# Tuning a nanobody against a GOLD domain-containing protein

A phenylalanine sits on a loop of this target, a GOLD domain-containing protein from Cytophagales, offering a binder the only aromatic ring in a site of aliphatic side chains, prolines and scattered charges. Here a nanobody was altered at that site in steps, each compared with the incumbent, the best design up to that point. All structures were predicted, and every verdict on binding was computed from them rather than measured.

Target sequence: MIFVVYIIKSKETMKYLFPLFFLFIFISCDDGNDPNRTGRVVIPIVEMVVPETTEAYSQVSIDIQAIAPNGCHSDLVIEADLTEANRILFTATAFDNGNEMCPDVLVIEDSTFKFNIGANSEYIFQANEAPFDIIRDTTVITQ

Starting nanobody: DVQLQASGGGSVQAGGSLRLSCVASQNLTDDYLVGWYRQVPGSQRERVALIWGKRTNYAGSVEGRFTISRDNAKNSIYLQMNNLKPEDSAVYYCRALYSGNYWGQGTQVTVSS

The two are predicted to dock like this:
Amino acid sequence: MIFVVYIIKSKETMKYLFPLFFLFIFISCDDGNDPNRTGRVVIPIVEMVVPETTEAYSQVSIDIQAIAPNGCHSDLVIEADLTEANRILFTATAFDNGNEMCPDVLVIEDSTFKFNIGANSEYIFQANEAPFDIIRDTTVITQ
Amino acid sequence: DVQLQASGGGSVQAGGSLRLSCVASQNLTDDYLVGWYRQVPGSQRERVALIWGKRTNYAGSVEGRFTISRDNAKNSIYLQMNNLKPEDSAVYYCRALYSGNYWGQGTQVTVSS
């Protein structure tokens, strides 16, 4: 429930960032796009902040930061997937417009996820740090 | 394994400048996301500046005052800190991220009023 609400809000906030200005001009015939590079890609999560401990039946906040490598990336979305009852995987994606020329900026998405802790003795929060080919695990002990 | 050696911290008066350096034990290519973080006791570590290839990002509190740069030939990352304020006082850590997540030891920056 909480995951869906935060994810939907993040997507809606980022949706209007798709530029309208490239709709008709030279998009259909353009040399600037590489179809193999256009589309939704995984971007690295570079920071995941979790508490060291939590209490059963409490709510925790997980701060996530993801970074896209240049300004051709838009609609940055961080999603949480409950892969087991006590295991949550975060994955970040962005739309890459495939242009040869991209603004020389890093595009950052900061998101806070709130989770209701149940009765399990531990919870595992995982972050996909691609393209770094790493999945980071952080274990939180329920007290 | 990448080992990082941070240096250049010290004490300065408000309005002063410092330059932090971080030397890596092996070649840091443009594929590495590298940067500087800082932490005061009792607070979470916060991002100060990042560089990935030639693309940069700065925390709002330091933008316009700090400049990150890298010299791949010297395996080095730099943070030029100008117009320092007391709230910039912290332990500063360099970071390199690629196929592993590597941190340098801290270097203390202290800014007096």
């Amino acid at each position: 429930m909480i995951f869906v609400v935060y994810i939907i809000k993040s997507k809606e906030t980022m949706k209007y960032l798709f530029p309208l200005f490239f709709l008709f001009i030279f998009i259909s015939c353009d040399d600037g796009n590489d179809p193999n590079r256009t589309g939704r890609v995984v971007i690295p999560i570079v920071e995941m902040v979790v508490p060291e401990t939590t209490e059963a039946y409490s709510q925790v906040s997980i701060d996530i930061q993801a970074i896209a490598p240049n300004g051709c990336h838009s609609d940055l979305v961080i999603e949480a997937d409950l892969t087991e009852a006590n295991r949550i995987l975060f994955t970040a994606t962005a739309f890459d417009n495939g242009n040869e020329m991209c603004p020389d900026v890093l595009v950052i998405e900061d998101s806070t996820f709130k989770f209701n802790i149940g009765a399990n003795s531990e919870y595992i929060f995982q972050a996909n740090e691609a393209p770094f080919d790493i999945i980071r695990d952080t274990t939180v002990i329920t007290q | 394994d990448v080992q990082l050696q941070a240096s250049g911290g010290g004490s300065v008066q408000a309005g002063g400048s410092l330059r932090l350096s971080c030397v890596a034990s092996q070649n840091l290519t443009d594929d590495y996301l590298v940067g500087w973080y800082r932490q005061v006791p009792g607070s979470q570590r916060e991002r100060v500046a990042l560089i990935w290839g030639k693309r940069t990002n700065y925390a709002g509190s330091v933008e316009g005052r700090f400049t990150i740069s890298r010299d791949n030939a010297k395996n080095s990352i730099y943070l030029q800190m100008n117009n320092l304020k007391p709230e910039d006082s912290a332990v500063y850590y360099c970071r390199a991220l690629y196929s592993g997540n590597y941190w340098g030891q801290g270097t203390q920056v202290t800014v007096s009023s």

Residues are numbered sequentially along each chain, not by an antibody scheme, and swaps always refer to the nanobody.

## Step 1: L33I/Y98G

Leu33 in CDR1 rested against the target's Ile67 and Phe132, while Tyr98 in CDR3 only grazed its Phe132 and Ile134. With both swapped, predicted affinity rose, and the pair entered the incumbent.

Ile33 kept Phe132 and traded Ile67 for Val46, while Gly98 remained marginal. The nanobody's Trp52 also reached Val46 but left Pro44, Pro69 and Phe132. Isoleucine's branched shape may have suited this hydrophobic patch, though neither swap was tested alone.

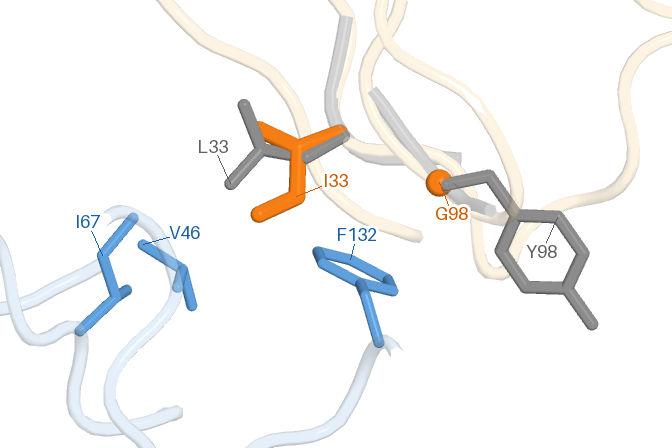
L33I/Y98G near target Val46, Ile67 and Phe132, with the old binder laid onto the new pose, old side chains in gray, new ones in orange and target residues in blue. Only one of the repeated predictions is pictured each time, with dashes for its possible hydrogen bonds; the text counts only contacts that most of the models share.

## Step 2: L50F/R55K

In CDR2, Leu50 lay at the fringe of target Ile67, Leu106 and Ile108. Arg55 hydrogen-bonded to the backbone of target Pro69 and leaned on Asp104, Val105 and Leu106. These swaps were predicted to weaken binding sharply.

The variant could not be placed reliably on the target. Phenylalanine may have crowded the interface, or lysine may have fitted poorly, but no contacts were available to decide.

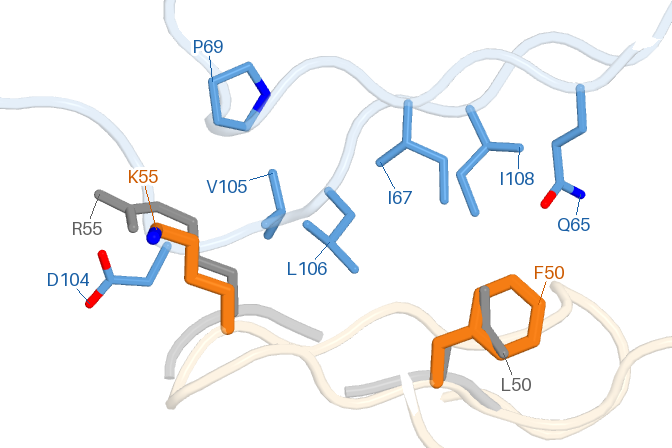
L50F/R55K laid onto the earlier design's pose, near target Ile67, Pro69, Leu106 and Ile108.

## Step 3: N57L/G98I

Asn57 in CDR2 hydrogen-bonded to the backbone of target Leu106 and touched Ile108; Gly98 hardly met the target. Predicted affinity fell steeply.

Again no trustworthy pose emerged. Leucine cannot form asparagine's side-chain hydrogen bond, and isoleucine restricts a loop more than glycine does, but the cause remained unresolved.

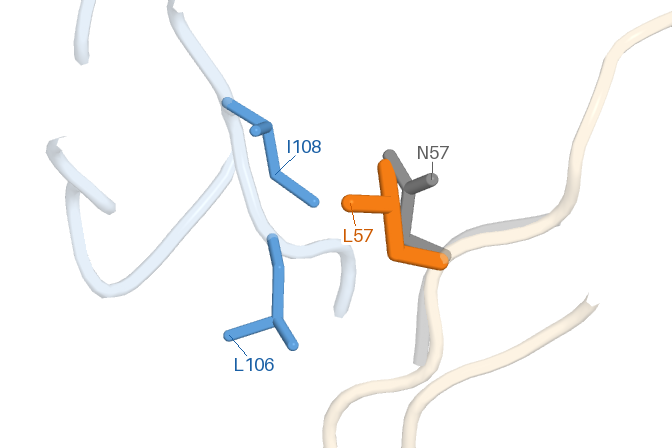
N57L laid onto the earlier design's pose, beside target Leu106 and Ile108.

## Step 4: R55H/T56Y

Arg55 lay between target Pro69 and the Asp104–Leu106 loop, and neighboring Thr56 paired backbone to backbone with Leu106. The variant was a far poorer predicted binder.

Its position on the target was uncertain. Adjacent rings might have disturbed the backbone pairing, which needs the chains to approach closely.

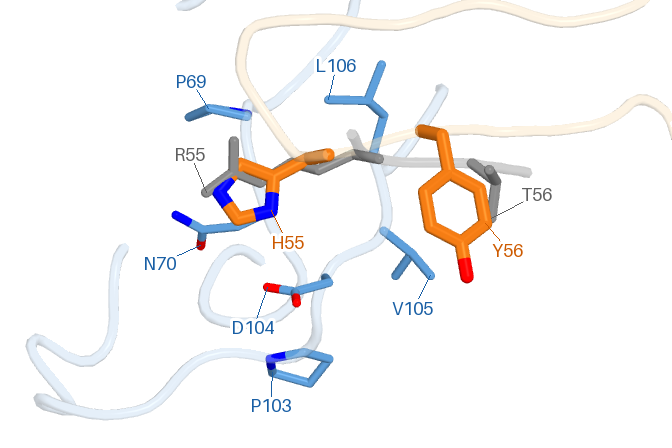
R55H/T56Y with target Pro69, Asn70 and Pro103 through Leu106.

## Step 5: R55Y/G98Y

This step exchanged Arg55, with its bond to target Pro69, and restored tyrosine at the barely engaged position 98. Predicted affinity was lower, so the incumbent stayed.

Tyr55 spread across target Pro69, Asn70 and Pro103 through Leu106, and Tyr98 met Phe132. The nanobody's Leu50 and Trp52 found new partners too. However, the Pro69 hydrogen bond disappeared, Ile33 and Trp52 left Val46, and framework Arg47 lost a salt bridge to target Asp110. Broader contact at position 55 did not ensure a better fit.

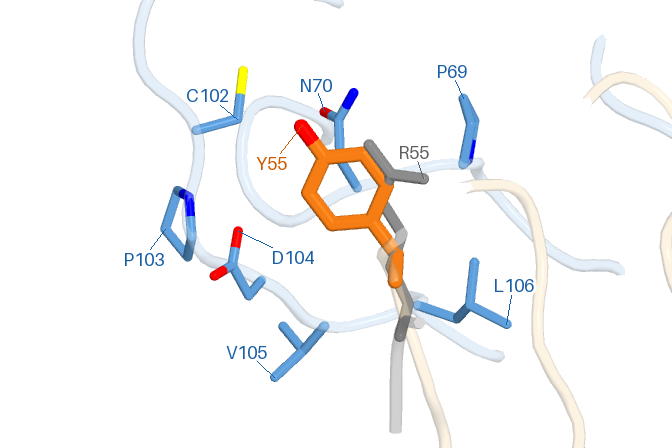
R55Y among target Pro69, Asn70 and Cys102 through Leu106.

## Step 6: R55A

Here Arg55 alone was swapped, removing the long side chain that reached the target's Pro69 backbone. The change was predicted to strengthen binding and joined the incumbent.

Ala55 still touched target Asp104, Val105 and Leu106. The nanobody's Trp52 exchanged Val46 for Pro44 and Ala68, Ile33 left Val46, and Arg47 traded its Asp110 salt bridge for a hydrogen bond to Gln65. The Pro69 bond was evidently dispensable. A small side chain probably let CDR2 settle against the target, consistent with the poor showing of the larger replacements.

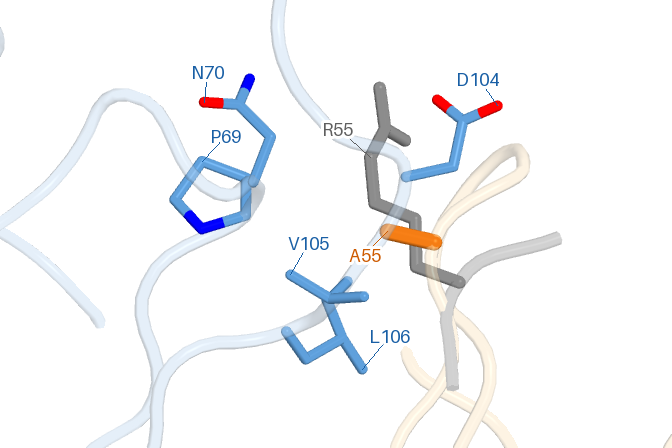
R55A beside target Pro69, Asn70, Asp104, Val105 and Leu106.

## Step 7: R95Y/G98S

Arg95 in CDR3 formed a salt bridge with target Glu47 and a hydrogen bond to the Val46 backbone; Gly98 merely brushed Phe132. This pair was expected to reduce affinity greatly.

Tyr95 found no stable partner, and Ser98 stayed peripheral. New links from the nanobody's Asn101 to target Glu47 and from its Arg47 to target Asp110 did not compensate. Losing arginine's charge and reach was the likelier cause.

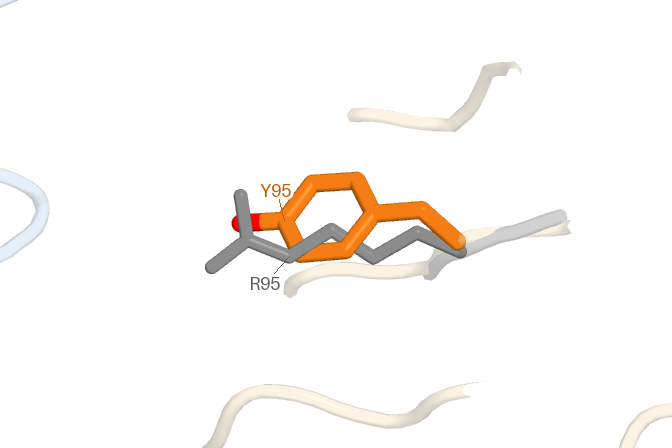
R95Y with the old binder laid onto the new pose and no target residue close enough to draw.

## Step 8: N57Y/G98Y

Asn57 now lay against target Leu106 and Ile108 without its earlier hydrogen bond, and Gly98 still only skimmed Phe132. With tyrosine at both positions, predicted affinity was higher, and this design became the incumbent.

Tyr57 covered Leu106 and Ile108, while Tyr98 and Trp52 both engaged Phe132. The nanobody's Arg47 switched from Gln65 back to Asp110. A broad ring plausibly covered the aliphatic pair better than asparagine had, though the gain belonged to both swaps together.

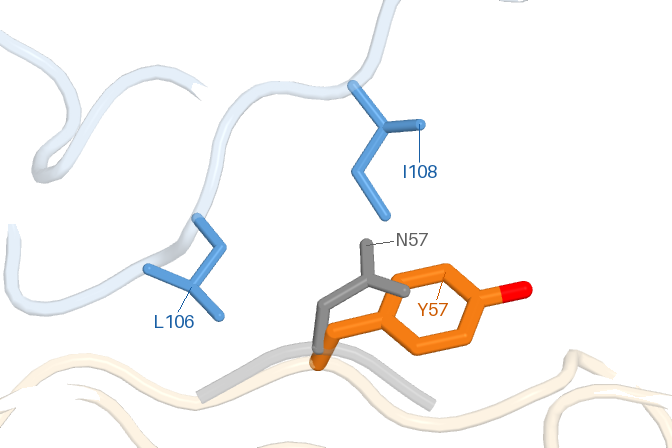
N57Y beside target Leu106 and Ile108.

## Step 9: S99K

Ser99 in CDR3 made only glancing contact with target Ile134. Lysine left predicted affinity essentially unchanged and was not kept.

Lys99 lay against Ile134, and the nanobody's Arg47 regained its bond to Gln65. Packing at this edge apparently added little, perhaps because ordering a flexible side chain has a cost.

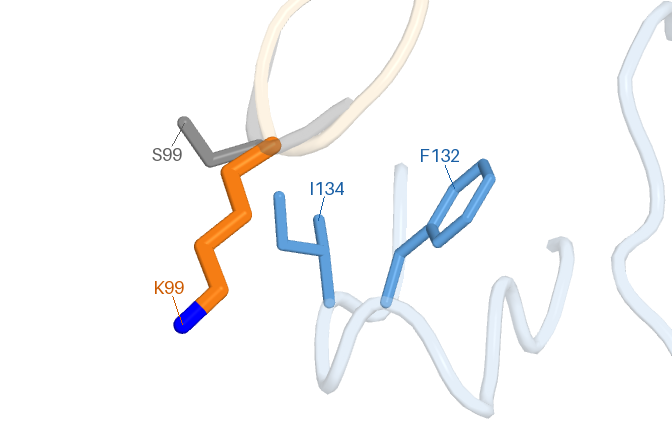
S99K near target Phe132 and Ile134.

## Step 10: W52L

Trp52 in CDR2 spanned target Pro44, Ile67, Ala68, Pro69, Leu106 and Phe132. The leucine variant was a poorer predicted binder.

Leu52 reached only Pro69 and Leu106. The nanobody's Ile33 picked up Ile67, but its Leu97 lost Phe132. Hydrophobicity alone seemed insufficient without the breadth of tryptophan's indole ring.

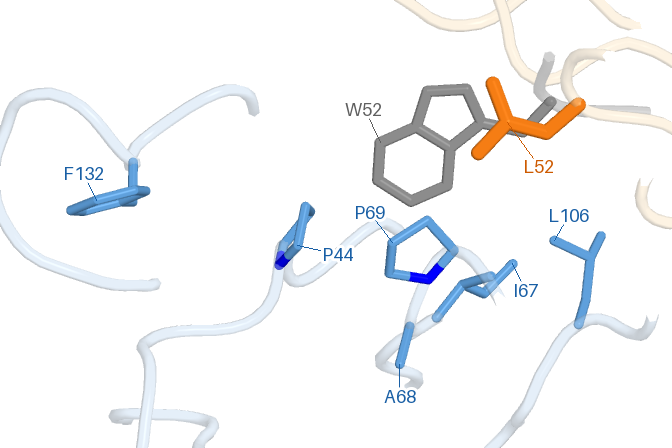
W52L among target Pro44, Ile67, Ala68, Pro69, Leu106 and Phe132.

## Step 11: W52F

The same wide-reaching Trp52 was next exchanged for another aromatic residue. Predicted affinity dropped dramatically.

Like leucine, Phe52 held only target Pro69 and Leu106, suggesting that a single ring could not span the patch. The contacts did not explain why it fared worse than leucine.

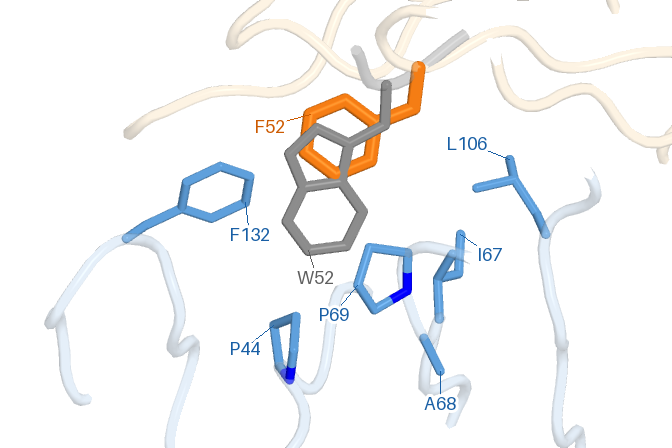
W52F among target Pro44, Ile67, Ala68, Pro69, Leu106 and Phe132.

## Step 12: Y98G/S99E

Tyr98 rested on target Phe132, and Ser99 sat just within reach of Ile134. Predicted affinity held about level, and the incumbent remained.

Neither Gly98 nor Glu99 kept a lasting contact. This stretch of CDR3 therefore seemed to contribute little, which hinted, without proving it, that Tyr57 had mattered more in step 8.

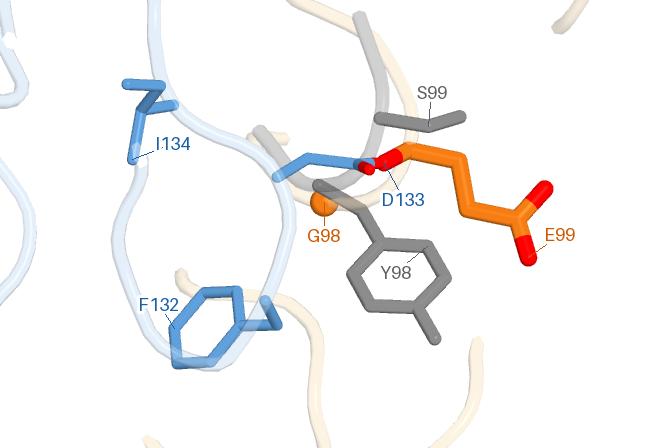
Y98G/S99E near target Phe132, Asp133 and Ile134.

## Step 13: A55L/R95H

Ala55 nestled against target Asp104 through Leu106, while Arg95 held Val46 and Glu47. The combination was predicted to weaken binding severely.

No dependable complex was obtained. Leucine returned bulk to position 55, and histidine is shorter than arginine and mostly uncharged, so either could have contributed.

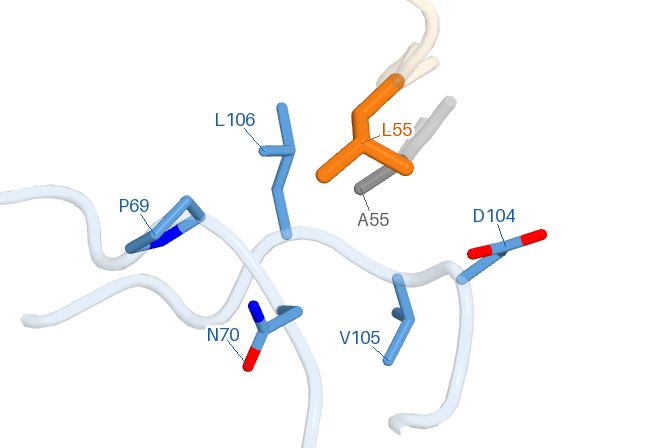
A55L beside target Pro69, Asn70, Asp104, Val105 and Leu106.

## Step 14: W52R/Y57N

Trp52 covered the target's hydrophobic patch from Pro44 to Phe132, and Tyr57 lay over Leu106 and Ile108. Replacing both was expected to reduce affinity.

The pose shifted. Arg52 touched only Leu106, while Asn57 kept both of tyrosine's partners and bonded to the Leu106 backbone. The nanobody's Ile33 moved from Phe132 to Ile67, and its Tyr37 and Arg95 bonded to Gln65. These polar links apparently could not replace the lost aromatic coverage.

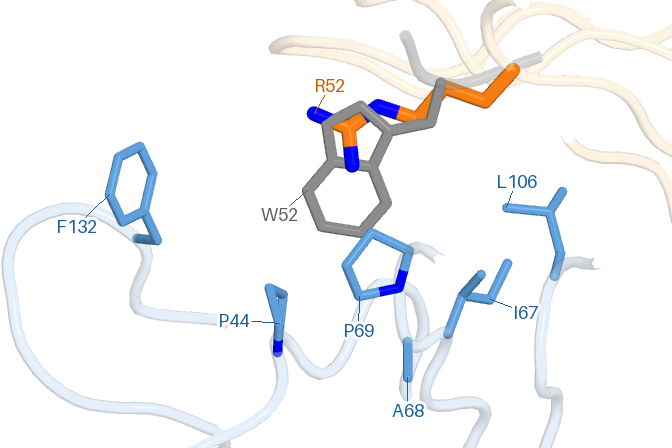
W52R among target Pro44, Ile67, Ala68, Pro69, Leu106 and Phe132.

## Step 15: Y57I/R95E

Tyr57 lay on target Leu106 and Ile108, and Arg95 paired with Glu47 and the Val46 backbone. Predicted affinity was much lower after these swaps.

Ile57 kept the same partners, but Glu95 turned to target Arg136 for a salt bridge. The nanobody's Arg47 lost Ile108 and Asp110, and Trp52 lost Phe132, despite some new contacts elsewhere. Reversing the charge near target Glu47 probably unsettled the interface, although isoleucine may have shared the blame.

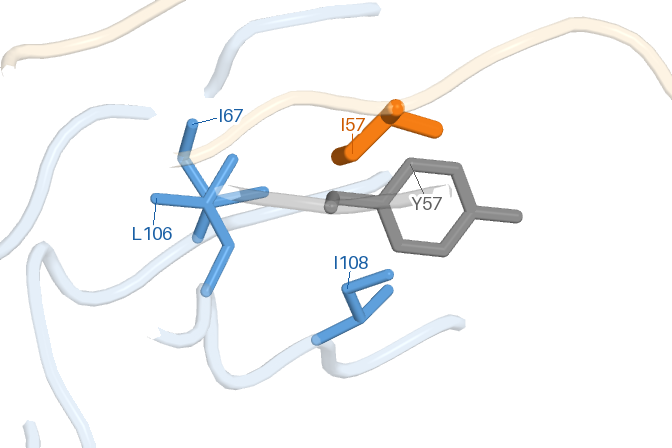
Y57I near target Ile67, Leu106 and Ile108.

## Step 16: L50M/R95H

Leu50 scarcely reached target Ile67, Leu106 and Ile108, whereas Arg95 was tied to Val46 and Glu47. Predicted affinity fell, and the incumbent stood.

Met50 settled against Ile67, but His95 had no consistent partner. As in the other variants at position 95, losing arginine's interactions was a likely cost.

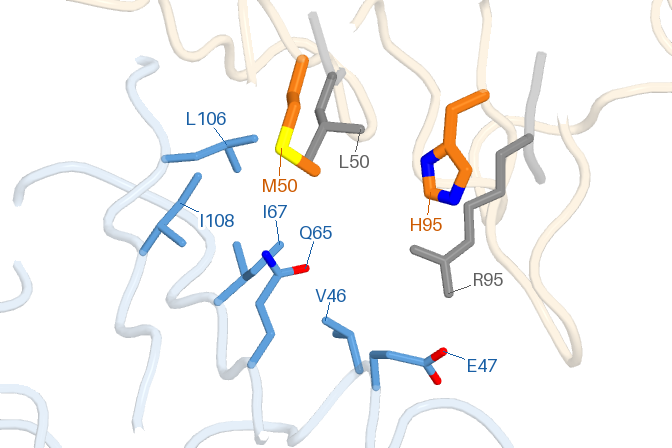
L50M/R95H with target Val46, Glu47, Gln65, Ile67, Leu106 and Ile108.

## The resulting design

The best design overall came from step 8. It carried L33I/R55A/N57Y, with Tyr98 restored. Its predicted affinity was far higher than the starting nanobody's, and its interface was modelled with moderate confidence.

Final nanobody: DVQLQASGGGSVQAGGSLRLSCVASQNLTDDYIVGWYRQVPGSQRERVALIWGKATYYAGSVEGRFTISRDNAKNSIYLQMNNLKPEDSAVYYCRALYSGNYWGQGTQVTVSS

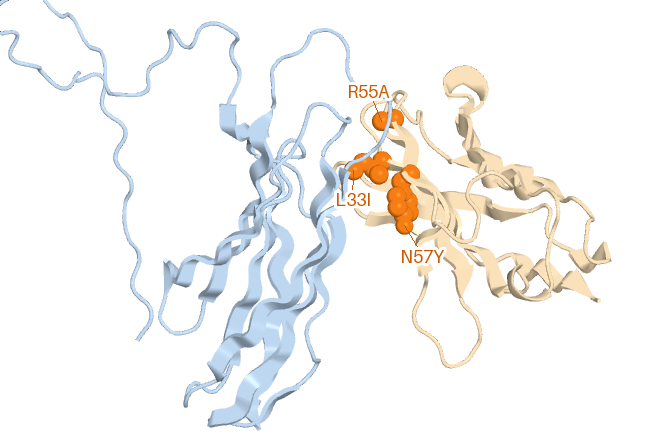
The final complex, with the target in pale blue, the binder in pale orange and side chains that differ from the start as orange spheres.

## What this target wants

The predictions favored a broad hydrophobic center with charged partners around it. The clearest requirement was tryptophan at nanobody position 52, spanning target Pro44, Ile67 through Pro69, Leu106 and Phe132. Alanine suited position 55, beside Thr56 and its backbone pairing with target Asp104 and Leu106. Tyrosine at 57 over target Leu106 and Ile108, and isoleucine at 33 against Phe132, were also favored, though each arrived with a second swap.

In CDR3, the predictions favored keeping Arg95 opposite target Glu47 and the Val46 backbone. The nanobody's Leu97, against Val46 and Phe132, and Arg47, against Ile108 and Asp110, also supported the modelled interface but were never varied. Positions 98 and 99 appeared more forgiving.

The predictions argued against shrinking Trp52, putting bulk at 55 or replacing Arg95, although the last was only tested alongside other swaps. Extra packing or a new salt bridge counted for little when those core features were lost.